Q: The chemical problem on the transcriptional regulator SarZ is a mostly helical surface where acidic and amide side chains lie among hydrophobic ones. How does an antibody Fv satisfy both? Here are the sequences, with the heavy chain (HC) and light chain (LC) each numbered sequentially.

Target: MKDQLQISQQVCFPVYVFAKEIISHYRPLLEELKLTYPQYLVMMVLWEYETQTVNQLGEKLKLDSGTLTPLLKRMEQKDFVSRVRSKVDERSVNISLTEKGKALKNKAACIPNQLMESMEVSTEDLLVLKNIITKILNK

Starting design: VH: EVQLVESGGGLVQPGGSLRLSCAASGLTLSNYFMRWVRQAPGKGLEWVSLITPSGRTYYADSVKGRFIISRHNSKNILYLQMNSLRAEDTAVYFCARDDYLVPLDVWGQGTAVTVSA VL: DIQLTQSPSFLSASVGDRVTITCRASQGITYDFAWYQQKPGRAPKLLIYALSYLQSGVPSRFSGSGSGTVFTLTISSLQPEDFATYYCQQRDKHRLTFGQGTKLEIK

Structure prediction before any mutation:
Amino acid sequence: MKDQLQISQQVCFPVYVFAKEIISHYRPLLEELKLTYPQYLVMMVLWEYETQTVNQLGEKLKLDSGTLTPLLKRMEQKDFVSRVRSKVDERSVNISLTEKGKALKNKAACIPNQLMESMEVSTEDLLVLKNIITKILNK
Amino acid sequence: EVQLVESGGGLVQPGGSLRLSCAASGLTLSNYFMRWVRQAPGKGLEWVSLITPSGRTYYADSVKGRFIISRHNSKNILYLQMNSLRAEDTAVYFCARDDYLVPLDVWGQGTAVTVSA
Amino acid sequence: DIQLTQSPSFLSASVGDRVTITCRASQGITYDFAWYQQKPGRAPKLLIYALSYLQSGVPSRFSGSGSGTVFTLTISSLQPEDFATYYCQQRDKHRLTFGQGTKLEIK
């Protein structure tokens, strides 16, 4: 009789391990750009939308302001972003790219394909996985 | 703005060799999976070879051991060295940009190779 | 390798018609499936990737669908510029295979 608390029987544990494995494959690629994975996510949003409030970033990345504020402060210290209080609403902070942050986009262009190559996961499997996860998260 | 331009095709005798080039502008070849695809006269498309971002290479069975794909990163040129050519290698050869999600979204115009005695 | 067989090989239709091209795979494919258009003397052009995603710049009259071993490309209202040969394609890790093509002519 298998114990329901056995690690080999868990559905959630493989998901947790896979998420960590993804981040570990990103690490060598992102170290060359001096970015952590959460910082890279912020950069991708800003490369697409240019300027965002902390709330807008949080909505897109599913992160609260308590998590984002220290992250953004570290990115400002690295000169990737600037944080400017909104002239329209002084309770709001606008996050935008510096010239250094804009230039990183060209260096990051290799990351998507290099990541997928290093993970050795088929496109078919990734698309199936994305479809399942999206359904779960959008319920 | 993104462009691939093949060159180096021509007439060659069976058993001969030929090197095709694919010059890229508006993209960095090593950011992508790059492929050669060929099309014999009046026939369909056939995949020939692949080079990955890290430089790993793969080949269709019909050309394995005879063809060598390579890339010169600083010149941004993709190559196909074709050795021991056979009549069935007669085709227009295309280079194409591949991506983990979106396959073969940029193609060159092709370069014609004719293998004839 | 996965073999792809298109039907019909040759199709004649009028401007404004709905056209359907079928591609059958020798093994099941879930998502990594694409369609290309090729006009004489030109390189192929990507139309549809990942079964049903429309490539940028491709008119919305093109659509893709299917599952398992049977996949279809549909042109909802045929235009004069759609006169071409169409290829299905699957990707299995490092290898690619194409269908043999469907030549679409206007009556």

A: Each step tests mutations on the incumbent, the best design so far. All structures and binding changes come from computer modelling, not measurement.

Q: HC P53, in CDR-H2, packs against target N113. Characterise the predicted outcome of P53→I.

A: Greatly impaired binding is predicted, and no reliable pose emerges. Proline's ring may hold the loop in a shape that isoleucine cannot maintain.

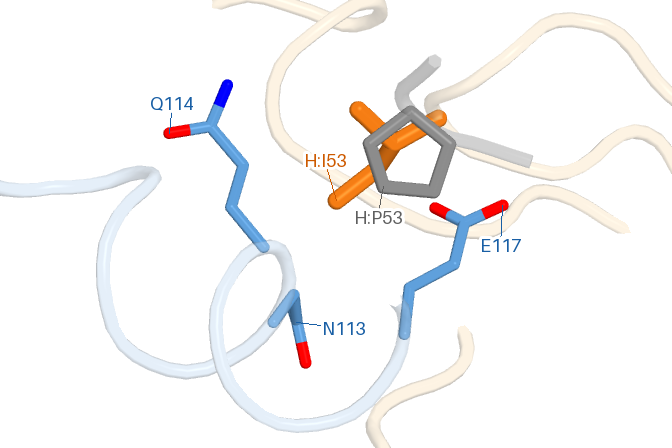
HC P53→I near target N113, Q114 and E117, with the old side chain gray, the new one orange and target residues blue. Here and below, any dashes link polar atoms that lie close in one sampled model; the text goes by what most predictions agree on, which may be fewer bonds.

Q: LC R91, in CDR-L3, only grazes target T123. Suppose R91→M were present. Would the model expect a poorer binder?

A: Yes, a far poorer one, with no trustworthy placement. So slight a contact does not explain this; arginine may support the antibody's own loops.

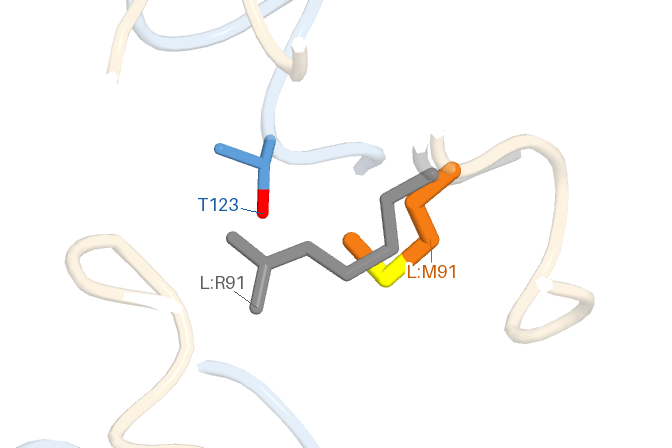
LC R91→M near target T123.

Q: LC Y31, in CDR-L1, lies against target L127, V128 and N131, and hydrogen-bonds to N131. Is Y31→W worth synthesizing for tighter binding?

A: No, it is predicted to bind much worse, and its pose is uncertain. The larger, rigid indole may not fit here.

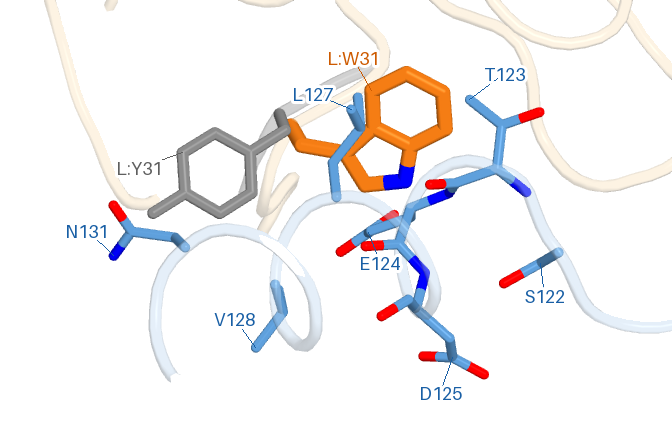
LC Y31→W near target L127, V128 and N131.

Q: HC S54 hydrogen-bonds to target E117 through both backbone and side chain. How does S54→T compare with the incumbent in predicted affinity?

A: It outperforms it and becomes the incumbent. Threonine keeps both bonds and adds packing on E117, probably through its extra methyl group. The backbones of LC Y31 and D32 also gain hydrogen bonds to target E124.

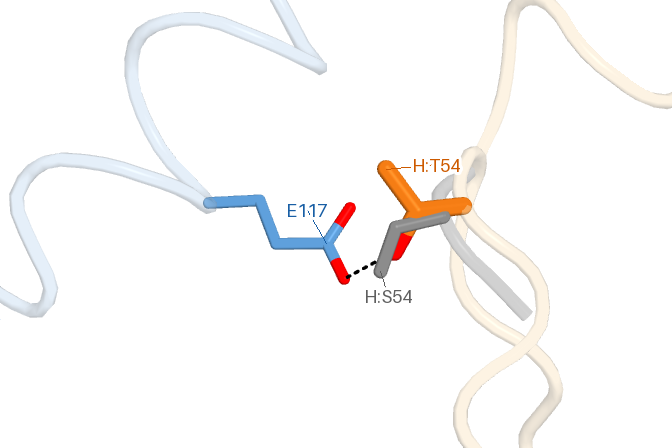
HC S54→T beside target E117.

Q: HC Y32 brushes target N113, LC D32 packs on target T123 and E124 with a backbone bond to E124, and LC R91 grazes T123. Assess whether HC Y32→L with LC D32→N and R91→Q damages modelled binding.

A: It does; predicted binding suffers badly, and the complex cannot be placed with confidence. Losing R91 again is suspicious, but no single mutation can be blamed.

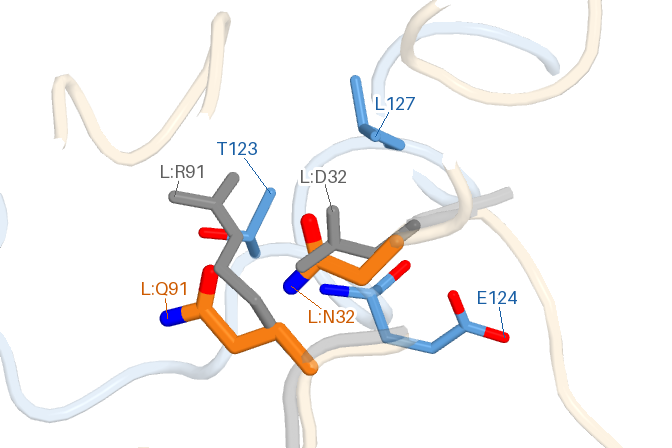
LC D32→N and R91→Q near target T123, E124 and L127.

Q: HC D99, in CDR-H3, hydrogen-bonds to target N113. Characterise the predicted outcome of D99→E.

A: Severely impaired binding is expected, with no dependable pose. The charge is unchanged, so the extra methylene probably misplaces the carboxylate.

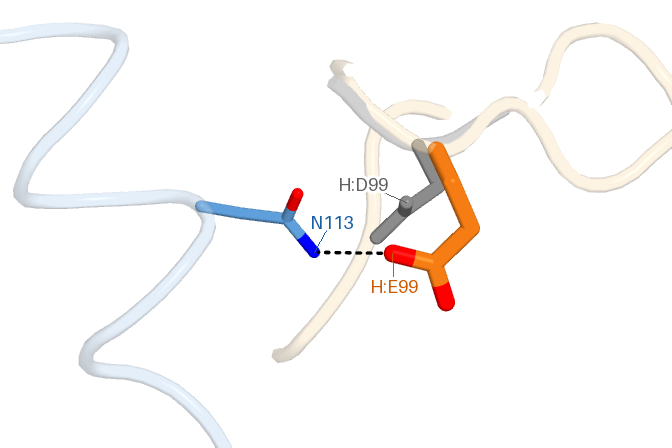
HC D99→E beside target N113.

Q: LC Y31 touches target L127, V128 and N131, with hydrogen bonds to N131 and E124. Suppose Y31→R were present. Would the model expect a poorer binder?

A: No, a better one, and it is carried forward. Arginine still packs on L127 and V128 but loses both bonds, and LC T30 leaves V128. These contacts do not explain the gain, though a flexible cation may suit the nearby target E124 and D125 better than either aromatic ring.

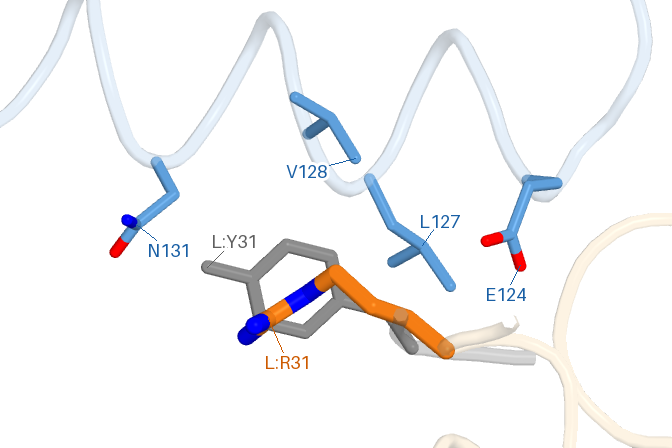
LC Y31→R near target E124, L127, V128 and N131.

Q: HC D98 has no lasting contact with the target. Is D98→N worth synthesizing for tighter binding?

A: Probably not; predicted binding looks unchanged, so the incumbent stays. Asparagine brushes target N113, HC Y100 gains packing there, and LC D32 bonds to the backbone of target T123 and E124. LC R31 loses target V128, and the changes may cancel.

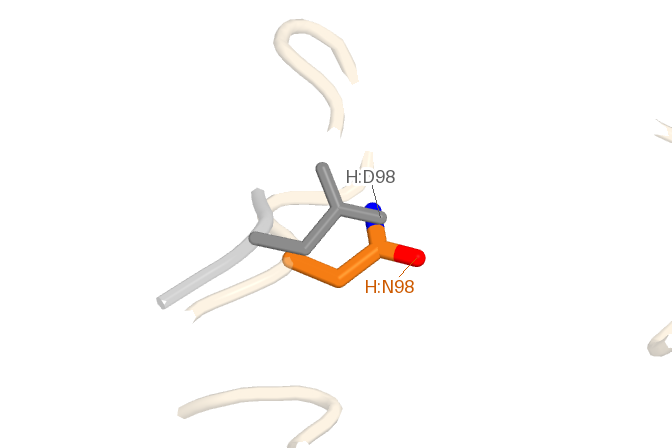
HC D98→N, with no target residue close enough to draw.

Q: LC I29 skims target E124. How does I29→N compare with the incumbent in predicted affinity?

A: It matches it closely and is not kept. Asparagine makes the same marginal contact, so this position probably contributes little directly.

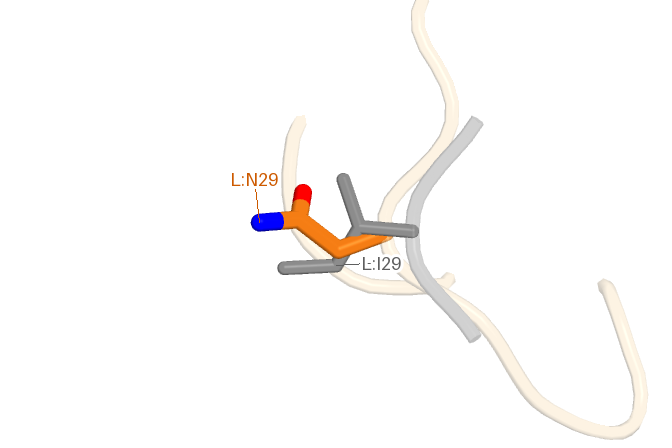
LC I29→N, with no target residue in range.

Q: HC L29 and D98 make no steady target contact, and LC I29 skims target E124. Assess whether HC L29→V and D98→N with LC I29→N damages modelled binding.

A: It doesn't; predicted binding improves, and all three join the incumbent. Only HC N98 reaches the target, grazing N113. LC R31 gives up target V128, packs on S122 and forms a salt bridge with D125, while LC D32 bonds to the backbone of target T123. The benefit is probably indirect. Two of these mutations are neutral alone, but L29→V is never isolated, so the credit stays shared.

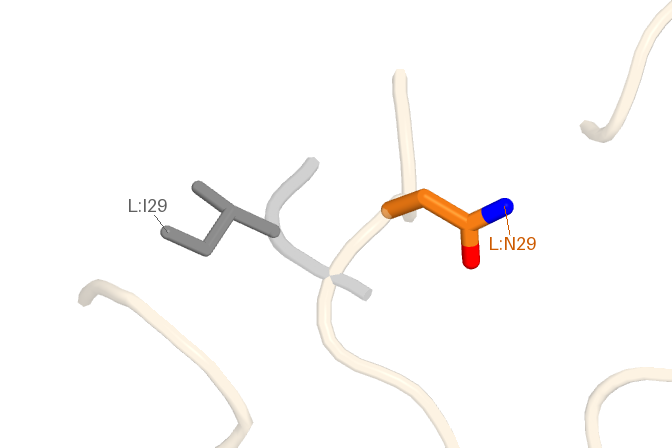
LC I29→N, with no target residue near enough to show.

Q: HC Y32 brushes target N113, HC P53 packs on it, and HC T54 packs on target Q114 and E117 while bonding to E117. Characterise the predicted outcome of Y32→L, P53→K and T54→R together.

A: Heavily impaired binding is predicted, without a credible pose. Removing both the proline and the hydroxyl plausibly disrupts CDR-H2, though the three effects cannot be separated.

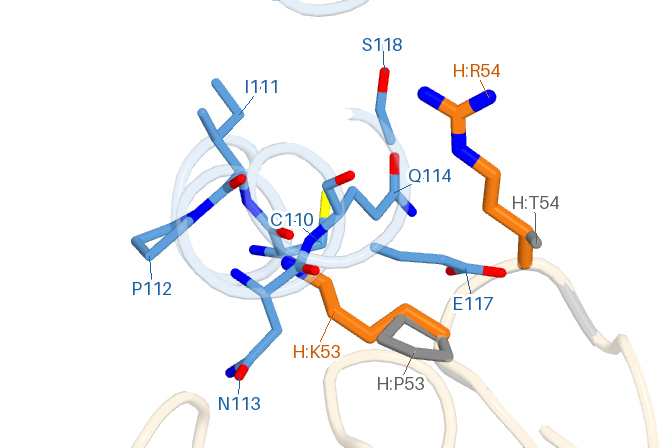
HC P53→K and T54→R near target N113, Q114 and E117.

Q: LC T30 now has no stable target contact. Suppose T30→P were present. Would the model expect a poorer binder?

A: No, about as good as before, and the incumbent stands. Proline also stays clear of the target. LC R31 gains a salt bridge with target E124, without evident benefit.

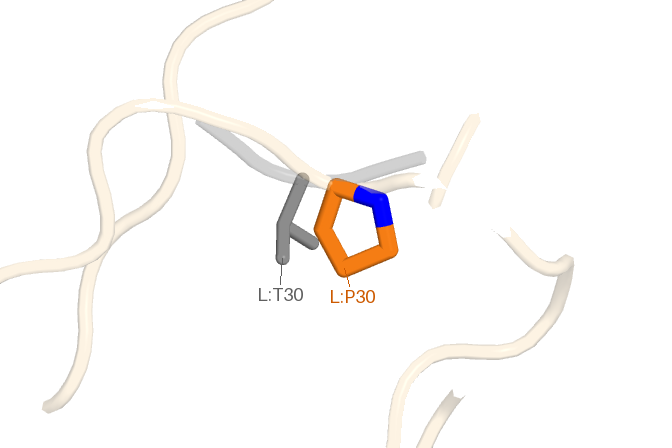
LC T30→P, with no target residue close enough to draw.

Q: HC Y100 packs on target P112, N113 and M116, with backbone bonds to N113 and T123. HC L101 grazes T123. LC D32 packs on target S122 and T123 and bonds to T123 and E124, close to E124's like charge. Is HC Y100→M and L101→S with LC D32→Q worth synthesizing?

A: No, it is predicted to bind worse and is dropped. Methionine keeps the backbone bonds but loses P112, and serine merely brushes target T123 and L127. Glutamine's only contact is a bond to S122, which LC R31 no longer packs against. Lost ring packing and lost hydrogen bonds could both contribute.

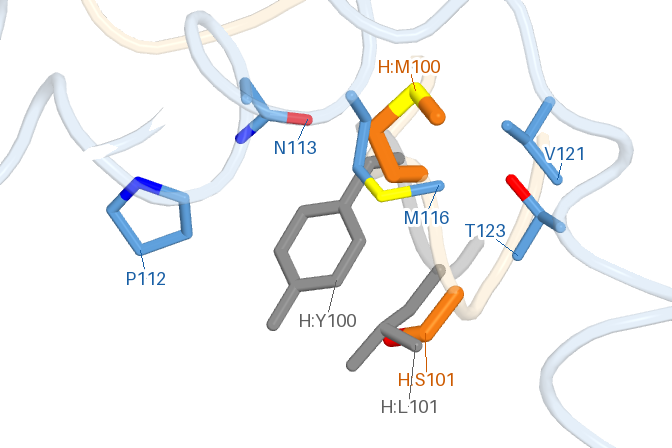
HC Y100→M and L101→S near target P112, N113, M116 and T123.

Q: HC N31 packs on target A109 and C110, with a backbone bond to N113. LC R31 touches target S122 and pairs with D125, and LC D32 holds target S122, T123 and E124. How does HC N31→I with LC R31→H and D32→Q compare in predicted affinity?

A: It falls short of the incumbent. Isoleucine loses C110, and histidine keeps S122 but trades the salt bridge for backbone bonds to T123. Glutamine bonds to T123 and E124, and the LC F33 backbone also reaches E124. These bonds apparently fail to offset the losses, though no mutation is isolated.

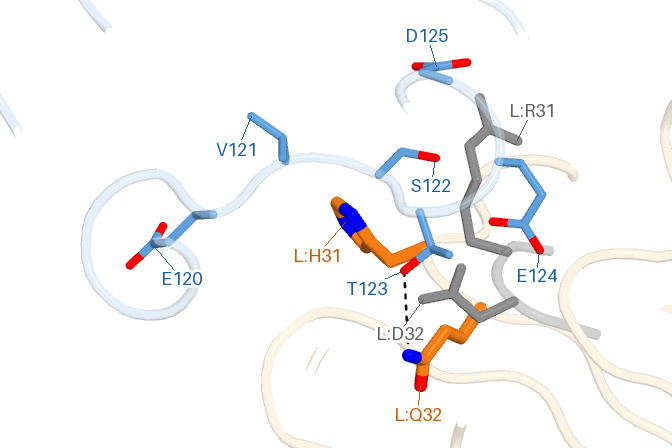
LC R31→H and D32→Q near target S122, T123, E124 and D125.

Q: HC T54 packs on target Q114 and E117 and bonds to E117, while HC L101 grazes target T123 and LC L51 grazes target E124. Assess whether HC T54→S and L101→K with LC L51→A damages modelled binding.

A: It doesn't; predicted binding is stable, and the incumbent remains. Serine keeps both bonds but loses the packing, while HC P53 picks up Q114, perhaps compensating. Lysine and alanine remain peripheral.

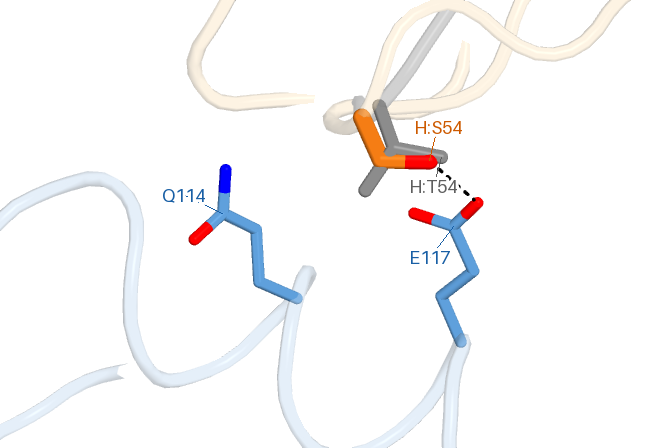
HC T54→S beside target Q114 and E117.

Q: Which design is best overall?

A: The one carrying HC L29→V, S54→T and D98→N with LC I29→N and Y31→R. It is predicted to bind far better than the start, with moderate confidence in the interface.

Final design: VH: EVQLVESGGGLVQPGGSLRLSCAASGLTVSNYFMRWVRQAPGKGLEWVSLITPTGRTYYADSVKGRFIISRHNSKNILYLQMNSLRAEDTAVYFCARNDYLVPLDVWGQGTAVTVSA VL: DIQLTQSPSFLSASVGDRVTITCRASQGNTRDFAWYQQKPGRAPKLLIYALSYLQSGVPSRFSGSGSGTVFTLTISSLQPEDFATYYCQQRDKHRLTFGQGTKLEIK

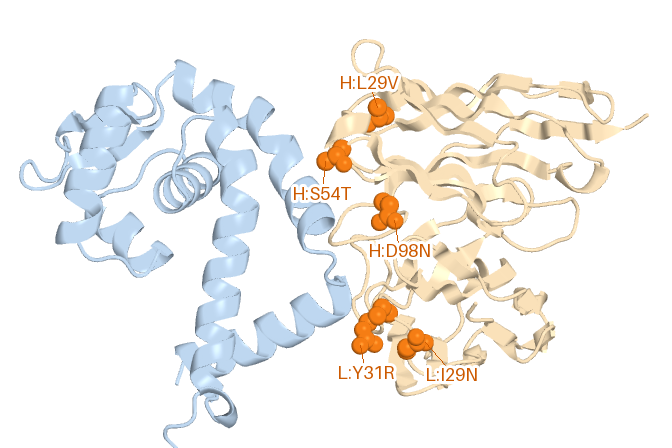
The final complex, with the target pale blue, the binder pale orange and mutated side chains as orange spheres.

Q: What does this target want from a binder?

A: Around target N113, the predictions favor proline at HC 53 and a short carboxylate at HC 99, supported by HC N31, F33 and, more tentatively, the ring of Y100. For target E117, they favor small hydroxyl side chains at HC 52 and 54, with threonine ahead of serine at 54 when tested alone. Along target S122 to D125, they favor a flexible cation at LC 31 beside the hydrogen-bonding LC D32, while LC Y53 covers target L127 and N131.

They argue against tryptophan at LC 31, lengthening HC D99, and replacing HC P53 or LC R91, little as R91 touches the target. LC 29 and 30 appear more forgiving.